Client: Here is my target, RNA polymerase subunit sigma from Kibdelosporangium aridum, possibly just one domain: MSLGDIVVSTIKPVVVRYCRARIGRQDGSFAVADLVAKETLHAVLRSLTAEREPLLAITYRMAVKNVAKELKGEPGCADAALNVSVLPDGEREVLILRAMCGLTAEQTAEAIGSTPADVRMAQHRALEKLRKSSQLDGRVTRFGHGATMETLSERC

And my starting minibinder, 64 residues long: QIREIIKNFMEFIEEVFEYMKDDDEAGEILSELFSFFLYFSEDVDDELIRLLRIFFRRLLRRRR

Backbone model:
């Protein structure tokens, strides 16, 4: 049992889910997102002895960097399932970390360099915007509606 | 790992529920968040997904 093995087992699900949420499926699979996650885990391990930041902050910074490199300024397919296009970047990131990656408000604050109170404020603002978007669009659809999800998945 | 993610997701859903429980749109937003979590969770054990769906149904009944 190594320290590196413990670190990887701790952060791997978070990194995988983050990359999948940002990049989405390419040709019907998460292979690209999962490769970026693997590269991110490698980068975190290289940084452990040189960095004094909390593990989640290092992890998040590396994930954001590697996802941005992969996307080259284009949006991923992750937004297709939830209308996150109405959200500012900070609110989007909080929702991804809380709803997708399973981080607590405290862990999310540690990752992004904020406070739990500000994390909860951002998630509340995001929820209000999603509510208004649903009402204004006239959409009364379940998240992941079959026809909508199938169509969006096929474009990605 | 995955169990901790699921535990934290359930806690997040409880926080959202308490924030919006008097809001007419709460059921729809909660359903959207749950579906969003599942869309990227193809690697989650089917039994854990089943337990999450039971949790979600019980949560929505508490609203009513």
């Amino acid at each position: 049992m190594s320290l590196g093995d413990i670190v990887v087992s701790t952060i791997k699900p978070v990194v995988v889910r983050y990359c999948r949420a940002r990049i989405g499926r390419q040709d019907g699979s998460f292979a690209v997102a999962d490769l970026v996650a693997k590269e991110t885990l490698h980068a975190v391990l290289r940084s452990l002895t040189a960095e004094r930041e909390p593990l989640l902050a290092i992890t998040y910074r590396m994930a954001v960097k590697n996802v941005a490199k992969e996307l080259k300024g284009e949006p991923g397919c992750a937004d297709a399932a939830l209308n996150v296009s109405v959200l500012p970047d900070g609110e989007r990131e909080v929702l991804i970390l809380r709803a997708m990656c399973g981080l607590t408000a405290e862990q999310t604050a540690e990752a992004i360099g904020s406070t739990p109170a500000d994390v909860r404020m951002a998630q509340h603002r995001a929820l209000e915007k999603l509510r208004k978007s649903s009402q204004l669009d006239g959409r009364v659809t379940r998240f992941g509606h079959g026809a909508t999800m199938e169509t969006l998945s096929e474009r990605c | 790992q995955i169990r901790e993610i699921i535990k934290n997701f359930m806690e997040f859903i409880e926080e959202v529920f308490e924030y919006m429980k008097d809001d007419d749109e709460a059921g729809e937003i909660l359903s959207e968040l749950f579906s969003f979590f599942l869309y990227f969770s193809e690697d989650v054990d089917d039994e854990l997904i089943r337990l999450l769906r039971i949790f979600f149904r019980r949560l929505l009944r508490r609203r009513r």

Where does it sit?

Consultant: Its first two helices cover a largely helical surface, where the target's L82, A99, M100 and L127 offer nonpolar contact among arginines such as R17, R98, R120 and R131. All structures and outcomes here are computed, not measured experimentally.

Client: Quick sanity check on E15T+V16I: gain, loss, or wash?

Consultant: A large predicted loss. In the binder's first helix, E15 forms salt bridges with target R98 and R120, while V16 rests on L127. The mutant has no reliable pose. Losing the charge is a plausible cause, but the substitutions can't be separated.

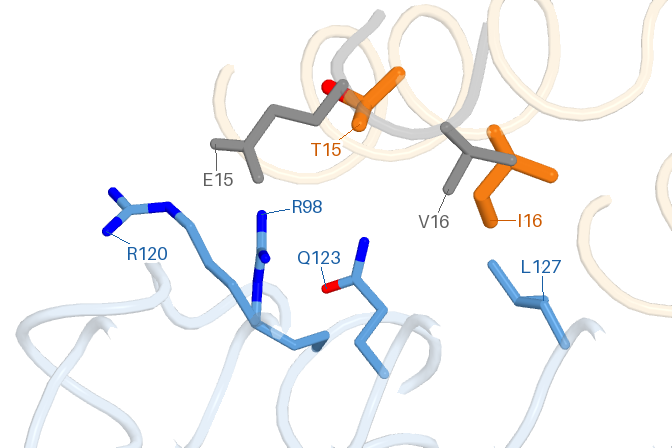
E15T+V16I near target R98, R120 and L127, with old side chains gray, new ones orange and target residues blue. The close-ups each come from a single predicted structure, whose polar contacts are dashed; a bond that most other predictions lack is treated as absent in the text.

Client: Would E4P+Y39G count as affinity-maturing?

Consultant: No, predicted affinity stays flat. Binder position 4 only grazes the target either way. In the second helix, G39 trades tyrosine's contact with target M149 for a backbone hydrogen bond to R25, so that ring seems dispensable.

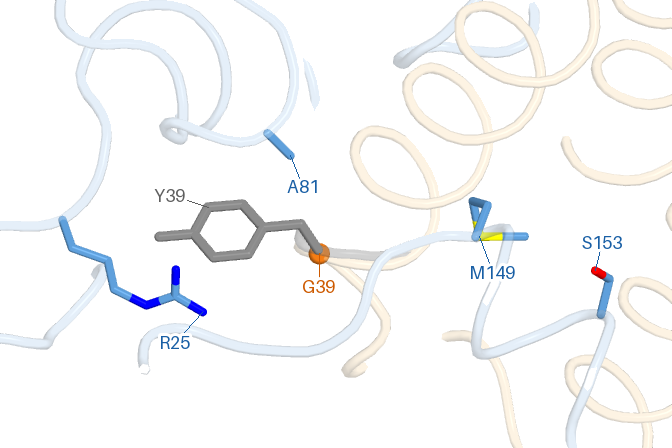
Y39G near target R25 and M149.

Client: Would dropping Q1L+I5L mean missing a better binder?

Consultant: No, predicted binding declines. The binder's terminal L1 gains contact with target T10 and P13. However, I5 touches target P13, R17, C101 and G102, and the differently branched leucine keeps only P13 and G102.

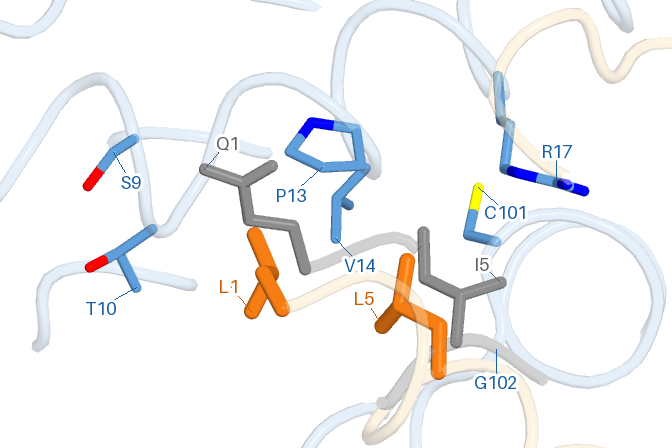
Q1L+I5L near target T10, P13, R17, C101 and G102.

Client: Is N8Y+Y19L a gain, loss, or wash?

Consultant: A large predicted loss, with no dependable pose. Binder N8 hydrogen-bonds to the backbone of target G102, and Y19 lies against H124 while bonding to E128. Both polar groups are replaced, so either substitution could be responsible.

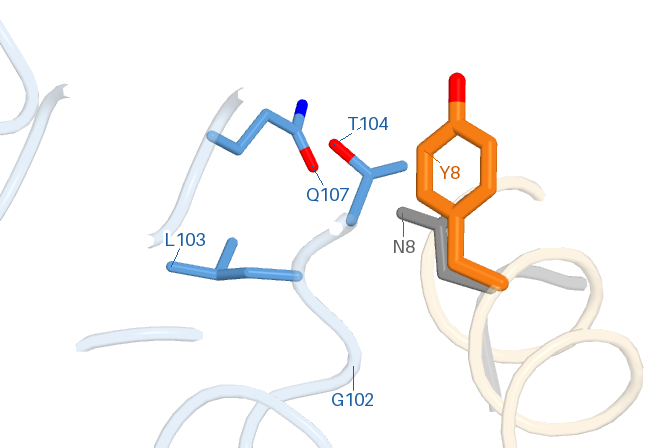
N8Y near target G102 and T104.

Client: Does Q1N+Y19W mature affinity?

Consultant: No, modelled affinity is about level. Binder position 1 remains peripheral. W19 gives up the hydrogen bond but spreads across target H124, L127 and E128, which may compensate.

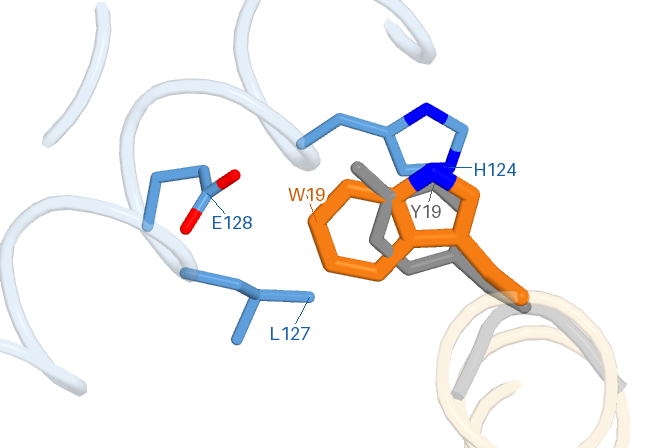
Y19W near target H124, L127 and E128.

Client: I'm tempted to drop Q1V+I5L. Would I miss a better binder?

Consultant: No, it is predicted to bind worse. Binder V1 touches target P13, and L5 picks up V14 but again loses R17 and C101. Two declines sharing I5L cast suspicion on leucine, though neither isolates it.

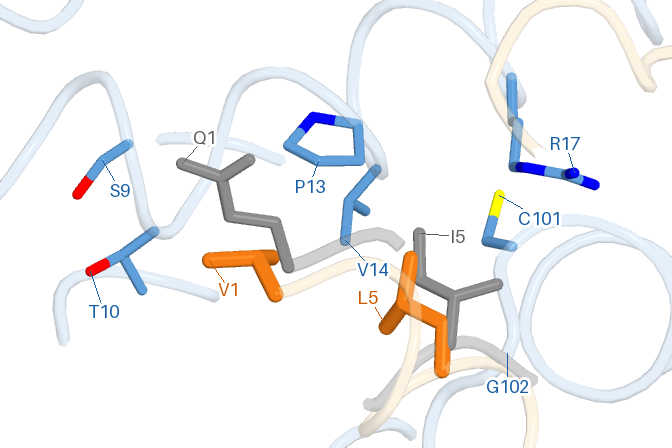
Q1V+I5L near target P13, V14, R17 and C101.

Client: Quick check on I5T+E15L: which way does it go?

Consultant: Sharply down in the predictions, leaving no credible pose. Threonine shrinks the binder's side chain beside target P13, and L15 cannot form salt bridges with R98 and R120. This second collapse without E15 suggests its charge matters.

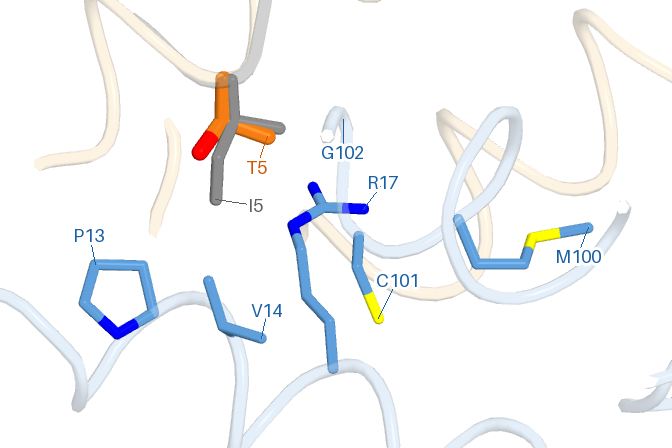
I5T near target P13, R17, C101 and G102.

Client: Would F9Q+V44D be an affinity-maturing change?

Consultant: No, it erodes predicted affinity. In the first helix, Q9 replaces phenylalanine's packing on target A99 with hydrogen bonds to the A99 and M100 backbone. The binder's loop residue D44 gains a salt bridge to R17, while E15 loses its bridge to R120. The new polar contacts apparently don't cover the losses.

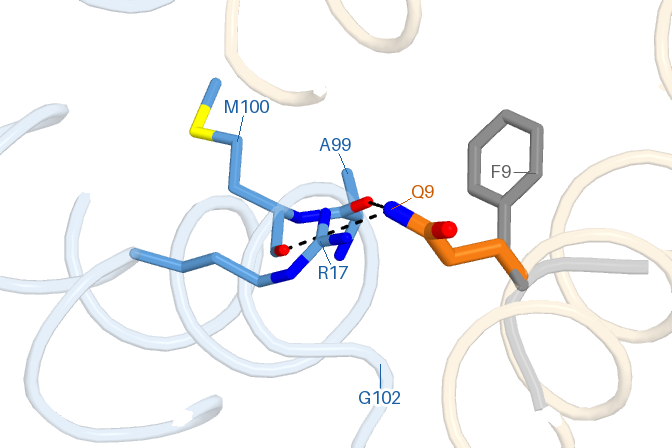
F9Q near target A99 and M100.

Client: Would I lose anything by dropping Y19R+V44D?

Consultant: No, predicted binding falls. Binder R19 hydrogen-bonds to target H124 instead of E128, and this time D44 finds no lasting partner. The shared V44D leaves the blame uncertain.

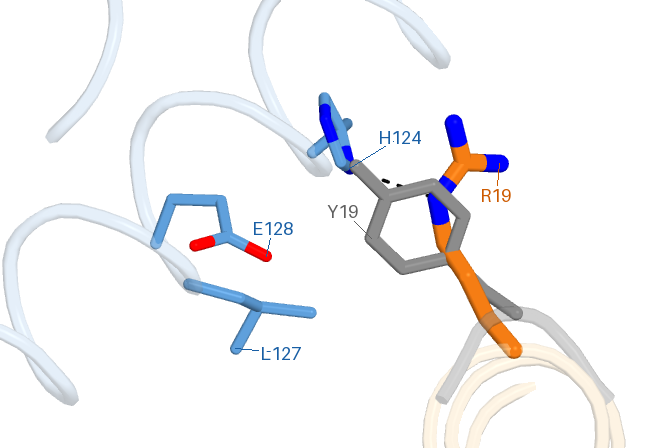
Y19R near target H124 and E128.

Client: And L33F+F36L: gain, loss, or wash?

Consultant: A predicted gain, so it becomes the running best. In the binder's second helix, L33 hardly reaches target L127, whereas F33 contacts L95, A99 and L127. L36 keeps the contacts with L82 and M100, and binder F12 gains L95. The ring probably fills nonpolar space better, though the credit belongs to the pair.

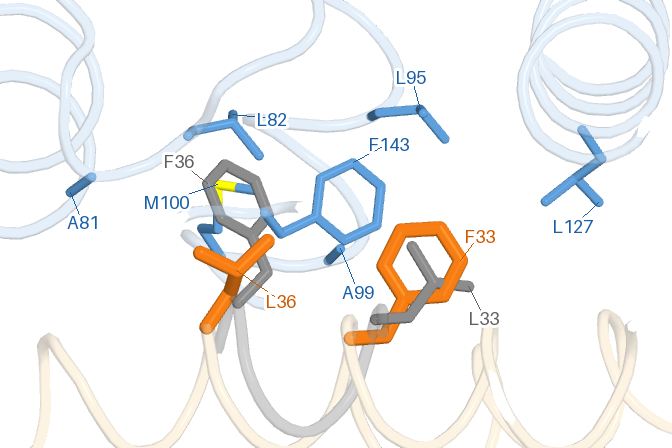
L33F+F36L near target L82, L95, A99, M100 and L127.

Client: On that background, does N8D+S31N mature affinity?

Consultant: No, predicted affinity drops steeply. Binder D8 still touches target T104 but loses the hydrogen bond to G102's backbone, perhaps because aspartate lacks asparagine's donor group. N31 loses only serine's faint contact with M149, making position 8 the likelier cause.

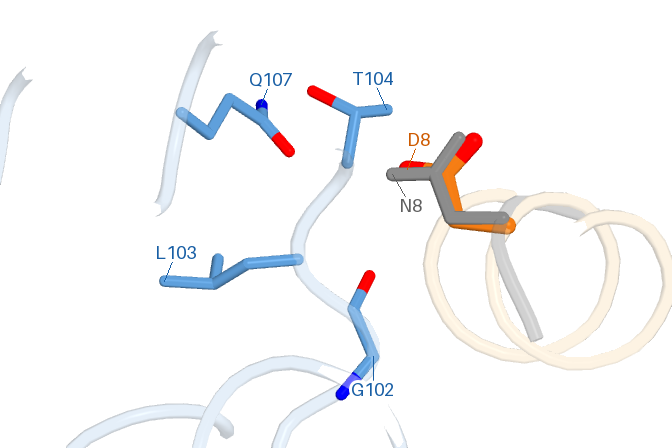
N8D near target G102 and T104.

Client: If I drop E28G+Y39I, am I missing an improvement?

Consultant: No, it is expected to bind about the same. In the running best, binder E28 has a salt bridge to target R142, and Y39 contacts R25 and F30. Only the F30 contact survives, so the others look expendable.

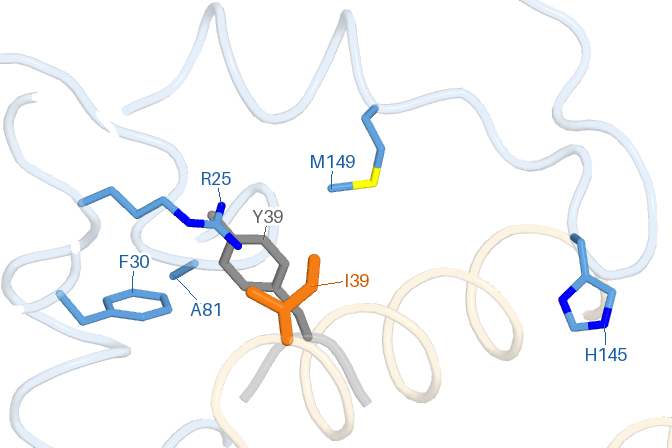
Y39I near target R25 and F30.

Client: Sanity check on F33P+L60F: up, down, or level?

Consultant: Far down, by prediction. Binder P33 touches target L82 but abandons L95, A99 and L127, and proline may also distort the helix. Position 60, in the third helix, has no stable target contact either way, which points toward F33P.

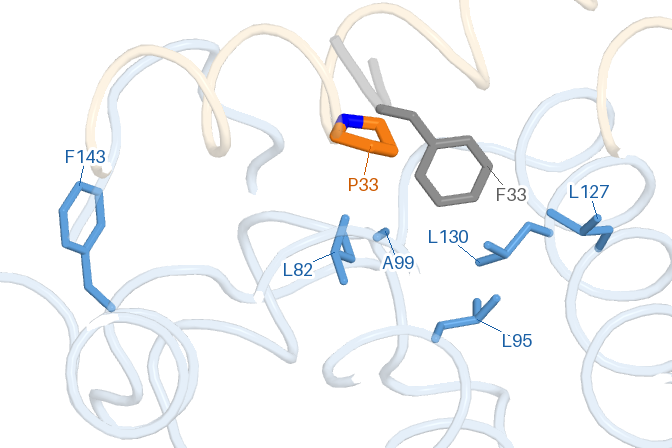
F33P near target L82, L95, A99 and L127.

Client: Would I5D+E25K be considered affinity-maturing?

Consultant: Yes, predicted affinity rises, and this becomes the running best. Binder I5, by now touching only target P13, becomes an aspartate that forms a salt bridge with R17. In the second helix, K25 exchanges glutamate's hydrogen bond to Q135 for bonds to the R131 and S133 backbone, whose carbonyls suit lysine. The pose also shifts, with binder N8 reaching Q107 and F34 reaching F143, so neither substitution gets sole credit.

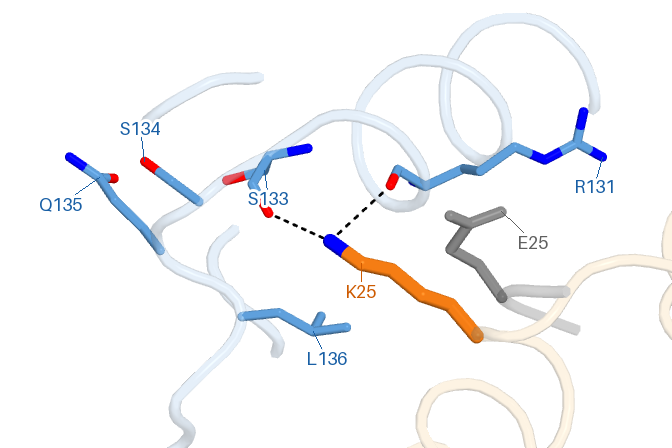
E25K near target R131, S133 and Q135.

Client: Would leaving out E28K+L52I cost me a better binder?

Consultant: No, modelled binding weakens. Binder K28 replaces packing on target L136 with a hydrogen bond to its backbone. In the third helix, I52 loses leucine's contact with F143, as do binder F34 and L38. That loosened cluster may explain the decline.

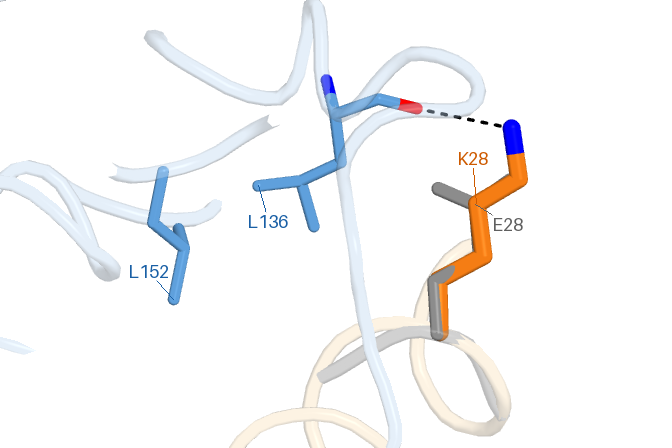
E28K near target L136.

Client: Gain, loss, or wash for F9H+Y19V?

Consultant: A large predicted loss. Binder H9 swaps packing on target A99 for a hydrogen bond to its backbone, and V19 loses H124, L127 and E128. Binder K25 also lets go of R131.

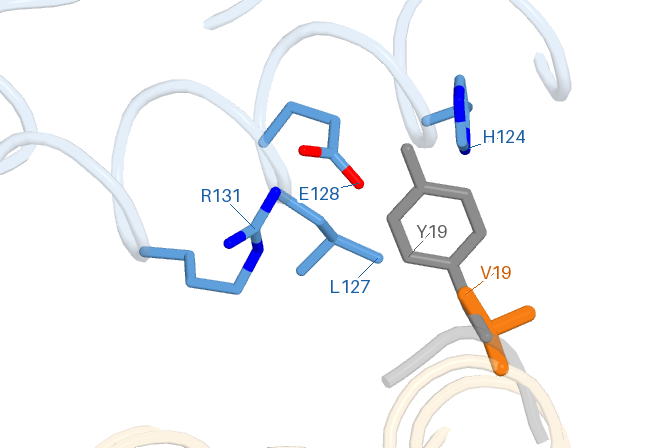
Y19V near target H124, L127 and E128.

Client: Does Y19V+I54R mature affinity?

Consultant: No, predicted affinity barely moves. Binder V19 merely brushes target H124, and position 54, in the third helix, makes no consistent target contact before or after. Tyrosine therefore seems optional at 19, implicating F9H in the previous loss, unless R54 compensates in some way the contacts don't show.

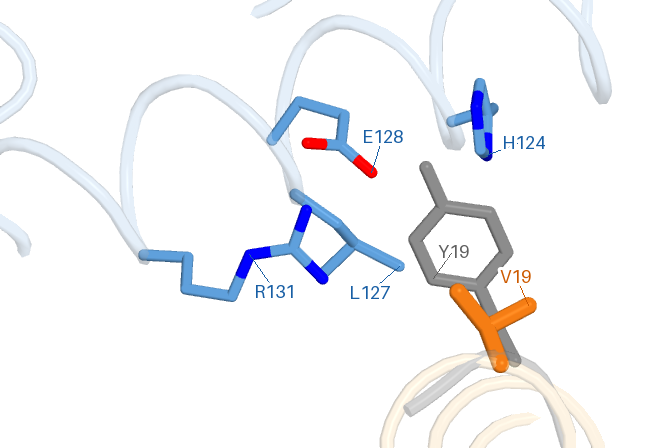
Y19V near target H124, L127 and E128.

Client: Which design comes out best overall?

Consultant: The one carrying I5D+E25K+L33F+F36L, predicted to bind far better than the start, with a confidently modelled interface: QIREDIKNFMEFIEEVFEYMKDDDKAGEILSEFFSLFLYFSEDVDDELIRLLRIFFRRLLRRRR

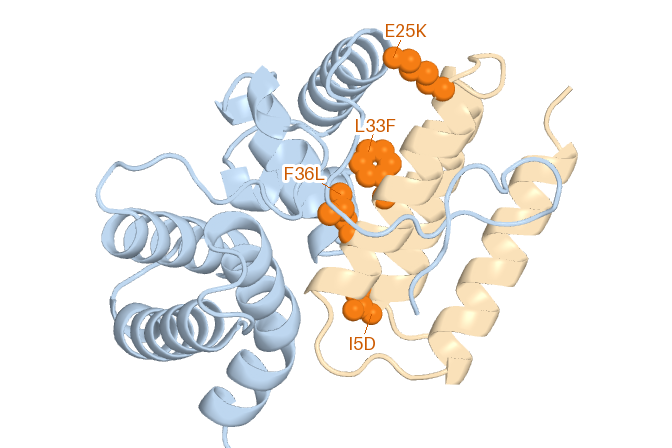
The final complex, with the target pale blue, the binder pale orange and side chains that differ from the start as orange spheres.

Client: So what does this target want from a binder?

Consultant: The predictions favor a nonpolar core: binder F9, F12 and F33 around target A99, L36 against L82 and M100, and F34, L38 and L52 around F143. Around that, they favor acidic side chains at binder positions 5 and 15, facing target R17 and R98/R120, and hydrogen-bond donors N8 and K25 facing the target's backbone. Binder positions 19 and 39 tolerate some quite different side chains.

The predictions argue against polar residues at 9, leucine at 5, proline at 33, and replacing N8 or E15. Since every mutant pairs two substitutions, these single-position preferences remain inferences.